Researcher: The target is an LTXXQ motif family protein from Cryptobacteroides, possibly one domain of it.

Target sequence: MKRFFMSAAVMLLAAMAVANAQPHHRCGQDWRDRVRSERVAFLTAEMNLTPAEAEDFWPVYNRIQQERRDAQKEIMEAYKSLEALVDEGVSGKAMSEATDRYLAAIGQKNKVCGKGYEELMKVLPPDKVAKMFVAEERFRRDQIHRLHHDDGPVPARPGHHRHWR

Starting minibinder: FSFEIVQALGELIDALYDWVSSDDPDEGYAMLAFAVDQVKDKVEDDEDAQRILAQFQKVVDSNDIDDAEELLRKIAR

Predicted complex (target, then binder):
Amino acid sequence: MKRFFMSAAVMLLAAMAVANAQPHHRCGQDWRDRVRSERVAFLTAEMNLTPAEAEDFWPVYNRIQQERRDAQKEIMEAYKSLEALVDEGVSGKAMSEATDRYLAAIGQKNKVCGKGYEELMKVLPPDKVAKMFVAEERFRRDQIHRLHHDDGPVPARPGHHRHWR
Amino acid sequence: FSFEIVQALGELIDALYDWVSSDDPDEGYAMLAFAVDQVKDKVEDDEDAQRILAQFQKVVDSNDIDDAEELLRKIAR
Repeated sequence: MKRFFMSAAVMLLAAMAVANAQPHHRCGQDWRDRVRSERVAFLTAEMNLTPAEAEDFWPVYNRIQQERRDAQKEIMEAYKSLEALVDEGVSGKAMSEATDRYLAAIGQKNKVCGKGYEELMKVLPPDKVAKMFVAEERFRRDQIHRLHHDDGPVPARPGHHRHWR
Repeated sequence: FSFEIVQALGELIDALYDWVSSDDPDEGYAMLAFAVDQVKDKVEDDEDAQRILAQFQKVVDSNDIDDAEELLRKIAR
């Protein structure tokens, strides 16, 4: 998996990587940079991060996000193993072990959030960590609202900012 | 949208982004398809959330990375 550190140098390398097309990657590599840049800009503004704080924050934040992705993958793998046993009518110890693996995977994802808070508190004051959690929720809601278009033809204003709720 | 629905739809967005970004497209597709299946029951009573889920379901049904990228463009500005 490629690292995606957010810096000006990383942004330039991503642009060159688009020009050189990696195996299995689409020509749309610039949209990845846009999504990443939008999150960086939004959180930086909401948290009022100084440049020094940003240098300490982003490596920790990005590692936490990778750990969340890894935990989600284990949930899927554990669920699929459990599902296969259920569908085959298997029972007994194998079923119990698959159930335990699935529950442990769910628990591990929850632990990643707690570990993340502890790590962030080492590099930021508590008020900025609190702002980060609020900013993440607001960013997520904004992404969801961009997908919501049930008002029929919204008056031709793509990217319309709506106050959800 | 409730907190639970926001979390559920957020998982779809995360899975979509991860698929398009992944060096392993079969794993990325599997992760999105799994997320879509897990979310169906959580949004069963919310028509607006169901319309959003349907956009992800369409991408899963096509298994076409270009459709996934098109959906992501709605999210990105």

Modeller: All structures and binding effects here are computed; none is measured.

Researcher: Suppose the binder carries Gly10→Asn/Phe34→Ile. Is it predicted to bind more poorly?

Modeller: Yes, more poorly. Asn10 settles against target Arg140, but the binder shifts. In its second helix, Phe34 covers target Ile75, Met76 and Tyr79, whereas the smaller isoleucine misses Ile75. Lost hydrophobic coverage may contribute, so we keep the parent sequence.

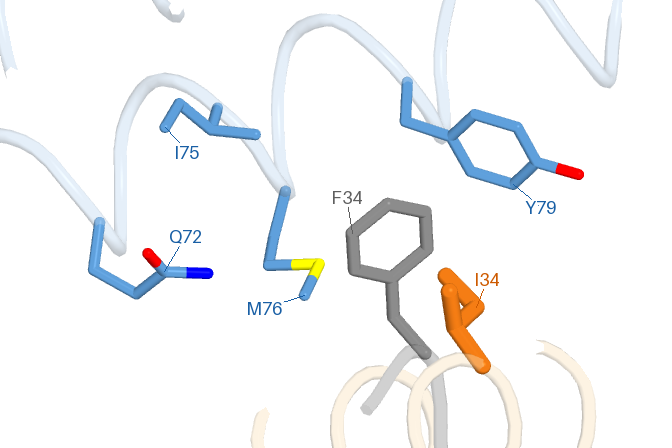
Phe34→Ile near target Gln72, Ile75, Met76 and Tyr79, with the old side chain gray, the new one orange and target residues blue. These views use one predicted model apiece and draw its polar contacts as dashes; the text counts only contacts that most of the models share.

Researcher: Predicted gain, loss or no change from Phe1→Met/Asp14→Lys/Asp18→Ala?

Modeller: A large loss, with no reliable placement of the binder. In the parent sequence, Phe1 touches target Ile144, Asp14 pairs with target Arg140, and Asp18 meets target Arg69. Removing two acids and adding a lysine plausibly clashes with this positively charged surface.

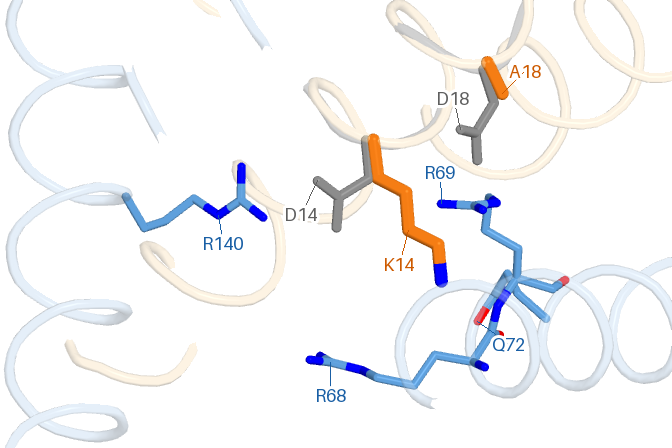
Asp14→Lys/Asp18→Ala laid onto the earlier pose, near target Arg68, Arg69, Gln72 and Arg140.

Researcher: Does Phe3→His/Asp14→Glu impair predicted binding?

Modeller: No, it improves it, and both swaps carry forward. In the first helix, His3 keeps phenylalanine's contact with target Glu137 and adds a hydrogen bond. Glu14 stays acidic but loses the salt bridge to target Arg140, so that pairing seems dispensable.

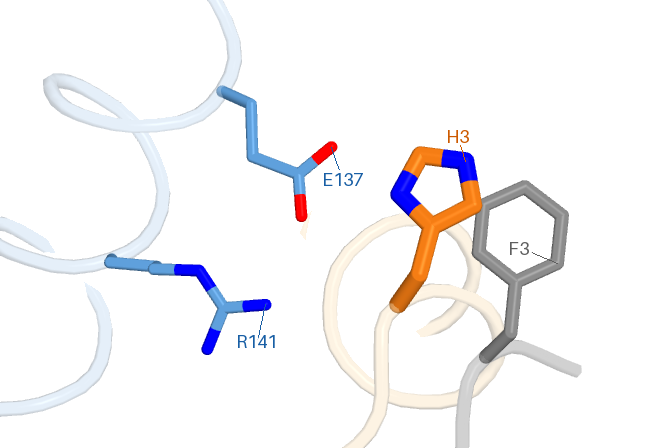
Phe3→His beside target Glu137 and Arg141.

Researcher: With Gln38→Glu/Arg77→Pro, would the modelled binding be poorer?

Modeller: No, about as good as before. Glu38 hydrogen-bonds to target Gln72, where glutamine has no steady partner. At the binder's tail, proline, like arginine, only grazes the target. The parent sequence stays.

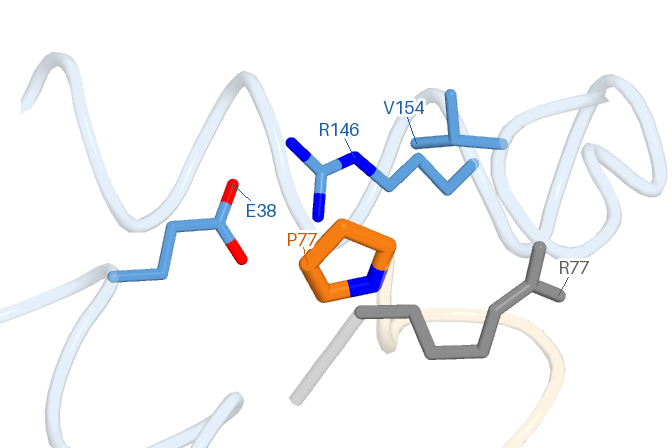
Arg77→Pro near target Glu38, Arg146 and Val154.

Researcher: Gain, loss or no change expected from Ile65→Val/Arg73→Tyr?

Modeller: Essentially no change, so neither is kept. In the fourth helix, position 65 has no lasting target contact either way. Arg73 lies against target Trp31 and tyrosine only brushes it, suggesting that contact matters little.

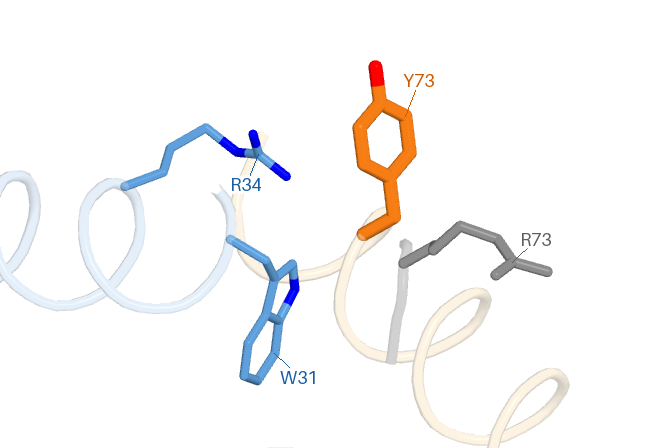
Arg73→Tyr beside target Trp31 and Arg34.

Researcher: Does Tyr17→Ala/Ala30→Asp/Asp37→Met hurt binding in the model?

Modeller: No, it helps, giving a new parent sequence. Ala17 gives up tyrosine's contacts with target Arg32 and Val35, Asp30 still touches target Met76, and Met37 reaches target Tyr79, which aspartate does not. The binder shifts, and its Glu14 pairs with target Arg68. Methionine against an aromatic ring is favorable chemistry, but no swap is tested alone.

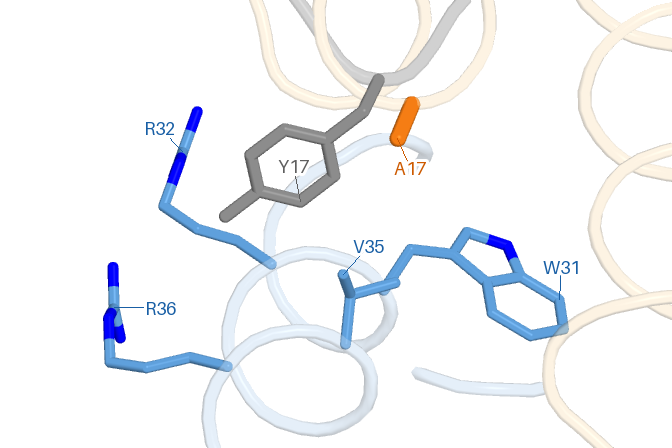
Tyr17→Ala near target Trp31, Arg32, Val35 and Arg36.

Researcher: Suppose His3→Phe/Asp26→Ala is present. Is the binder predicted to be weaker?

Modeller: No, about the same, and the parent sequence stands. Phe3 touches target Glu137 without the hydrogen bond, while position 26 makes no stable contact. That cautions against crediting histidine alone for the earlier gain.

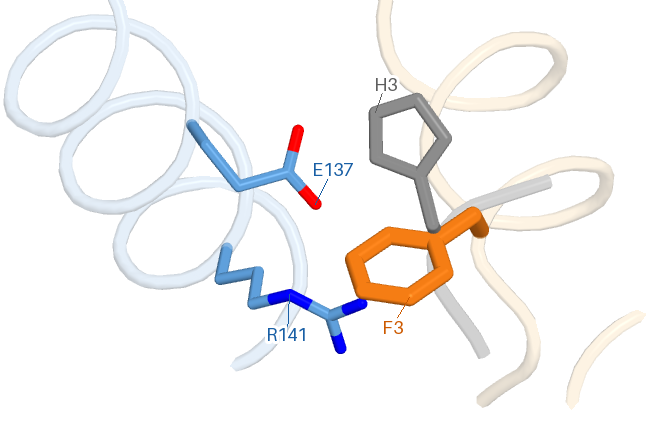
His3→Phe beside target Glu137 and Arg141.

Researcher: What is the prediction for Asp23→Trp/Arg77→Glu: gain, loss or no change?

Modeller: Loss, so both are dropped. Loop position 23 has no steady target partner before or after, and either residue at 77 merely skims target Arg146. The contacts don't explain this result.

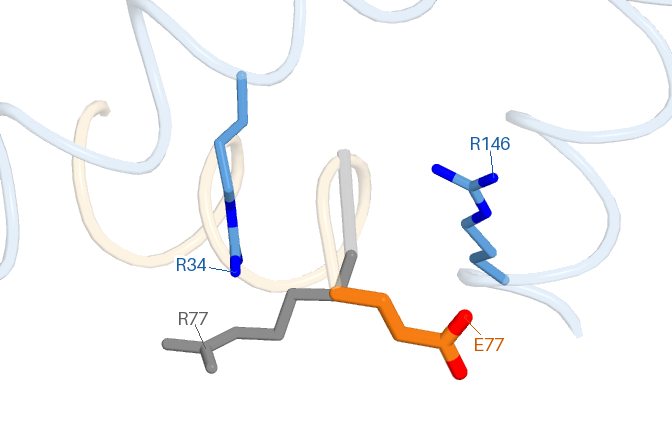
Arg77→Glu near target Arg34 and Arg146.

Researcher: Does Gln55→Arg/Ile65→Gln impair computed binding?

Modeller: No, it is left about intact. In the third helix, Arg55 preserves the hydrogen bond to target Leu147's backbone and adds a salt bridge to target Asp150, while Gln65 stays out of contact. However, the binder shifts and its Leu71 and Lys74 leave Leu147, perhaps cancelling any benefit. Neither swap is kept.

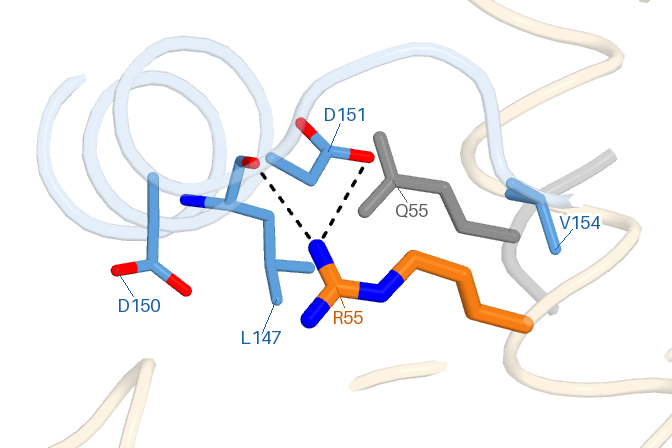
Gln55→Arg near target Leu147, Asp150, Asp151 and Val154.

Researcher: Would Gln38→Glu/Ala76→Val make a poorer binder, as modelled?

Modeller: No, a better one, and it becomes the parent sequence. Near the binder's end, alanine touches only target Trp31, while valine's branched side chain also reaches target Arg34 and Val35. Binder Ala17 now meets Val35 too. Position 38 hydrogen-bonds to target Gln72 with either residue here, and Glu38 brought no gain in its earlier pairing, so valine seems the likelier cause.

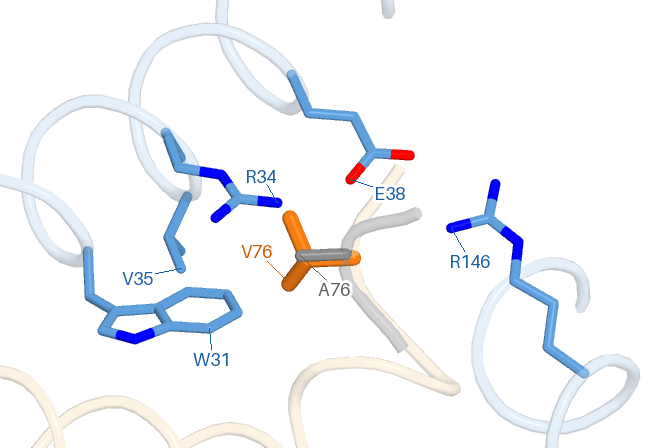
Ala76→Val among target Trp31, Arg34, Val35, Glu38 and Arg146.

Researcher: Predicted gain, loss or no change from Ile65→Val/Val76→Lys/Arg77→Asp?

Modeller: Loss, so the parent sequence stays. Lys76 keeps target Trp31 and forms a salt bridge with target Glu38, but lets go of target Arg34 and Val35. Asp77 removes a positive charge near target Arg146, and Val65 touches nothing steadily. The improved charge pairing apparently cannot replace snug nonpolar packing.

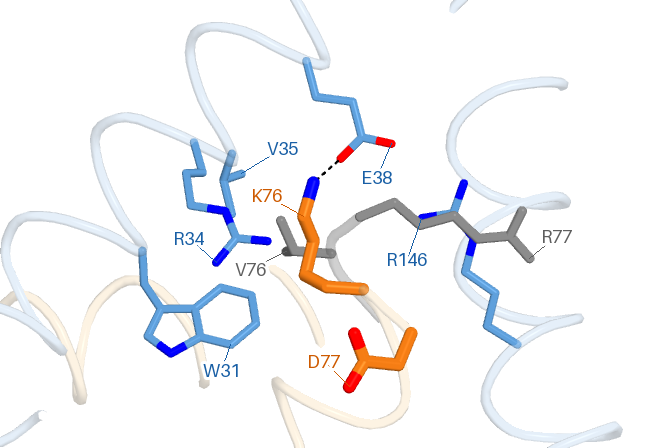
Val76→Lys/Arg77→Asp near target Trp31, Arg34, Val35, Glu38 and Arg146.

Researcher: Is Asp30→Glu/Phe34→Leu expected to impair binding?

Modeller: Yes, binding is impaired, and we discard both. Glu30 retains aspartate's salt bridge to target Lys80 but loses target Met76. Leu34, like isoleucine before it, misses target Ile75, suggesting that this patch suits a broad aromatic ring.

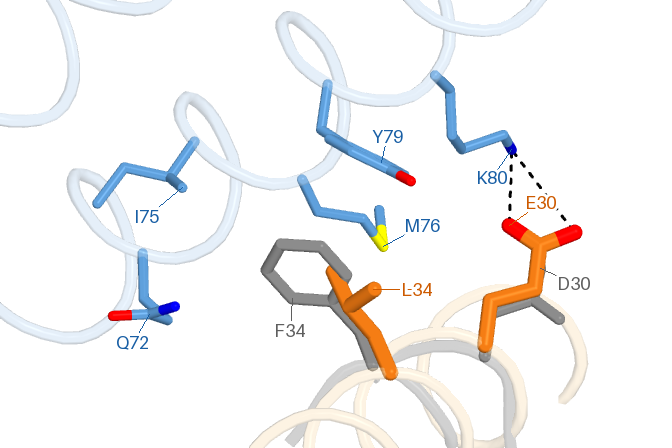
Asp30→Glu/Phe34→Leu near target Gln72, Ile75, Met76, Tyr79 and Lys80.

Researcher: Suppose the next step is Phe34→Leu/Asp48→Ser/Ile75→Thr. Is predicted binding poorer?

Modeller: Yes, far poorer, and none carries forward. Leu34 again misses target Ile75, and Ser48 loses aspartate's hydrogen bond to target His148. Binder Thr75 keeps isoleucine's contacts with target Gln143, Arg146 and Leu147, but offers less nonpolar surface. Weakening several sites together may explain the large drop.

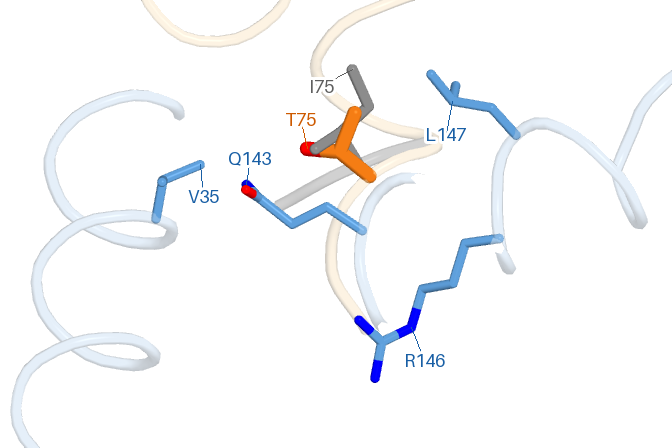
Ile75→Thr near target Val35, Gln143, Arg146 and Leu147, with the old binder laid onto the new pose.

Researcher: Gain, loss or no change in the model from Leu9→Asn/Asp18→Ser?

Modeller: Loss, leaving the parent sequence in place. Asn9 still meets target Ile144, but puts a polar amide where leucine offers a hydrophobic match. The binder shifts, and its Ile13 loses target Ile144 and Leu147. Position 18 makes only glancing contact either way, so Asn9 is the stronger suspect.

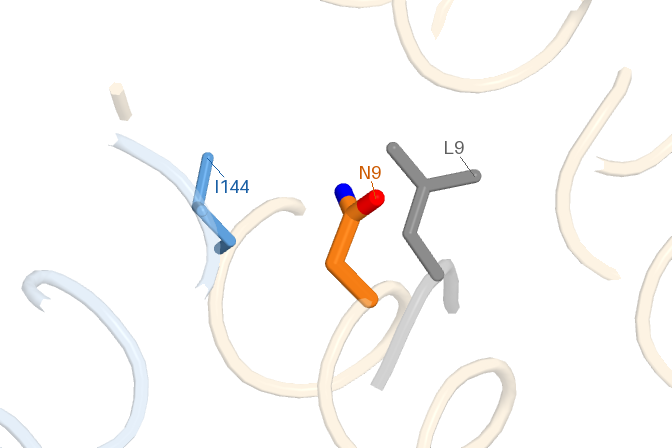
Leu9→Asn beside target Ile144.

Researcher: Does Val20→Arg/Ile65→Leu impair predicted binding?

Modeller: Yes, it does, so neither is kept. Arg20 retains valine's contact with target Trp31 and reaches target Gly28, but binder Ile13 loses target Ile144. Leu65 stays clear of the target. A long, charged side chain may fit this spot less well than compact valine.

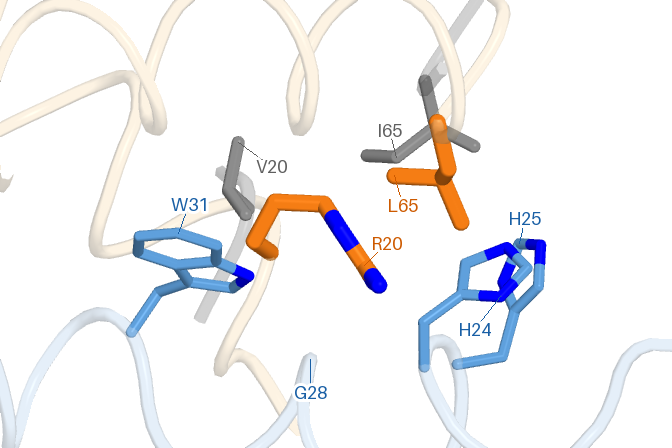
Val20→Arg/Ile65→Leu, with target His24, His25, Gly28 and Trp31.

Researcher: Which design is best overall?

Modeller: The one carrying Phe3→His/Asp14→Glu/Tyr17→Ala/Ala30→Asp/Asp37→Met/Gln38→Glu/Ala76→Val. It is predicted to bind far better than the start, with a confidently modelled interface.

Final sequence: FSHEIVQALGELIEALADWVSSDDPDEGYDMLAFAVMEVKDKVEDDEDAQRILAQFQKVVDSNDIDDAEELLRKIVR

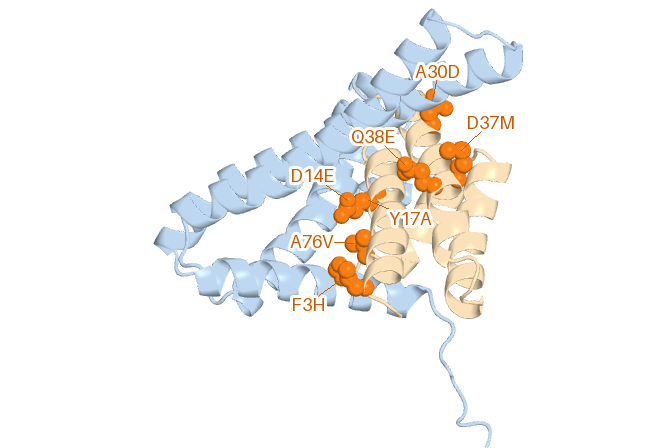
The final complex, with the target pale blue, the binder pale orange and side chains that differ from the start as orange spheres.

Researcher: What does this target want from a binder?

Modeller: The predictions favor nonpolar coverage of three patches. Target Ile144 and Leu147 take aliphatic side chains at binder positions 9, 13 and 75. Target Ile75, Met76 and Tyr79 suit an aromatic Phe34, with Met37 alongside. Target Trp31 and Val35 suit compact residues such as Val20, Val76 and Ala17.

Around these patches, the favored design places acids against basic target residues: Glu11 with Arg68 and Lys109, Glu27 with Lys73, and Asp30 with Lys80. Its Asp48 also hydrogen-bonds to target His148.

Since every step combines swaps, single-position preferences remain inferences. The predictions argue against shrinking Phe34, putting polar or charged residues at 9, 20, 75 or 76, stripping acids from the first helix, and trading hydrophobic contact for an extra salt bridge.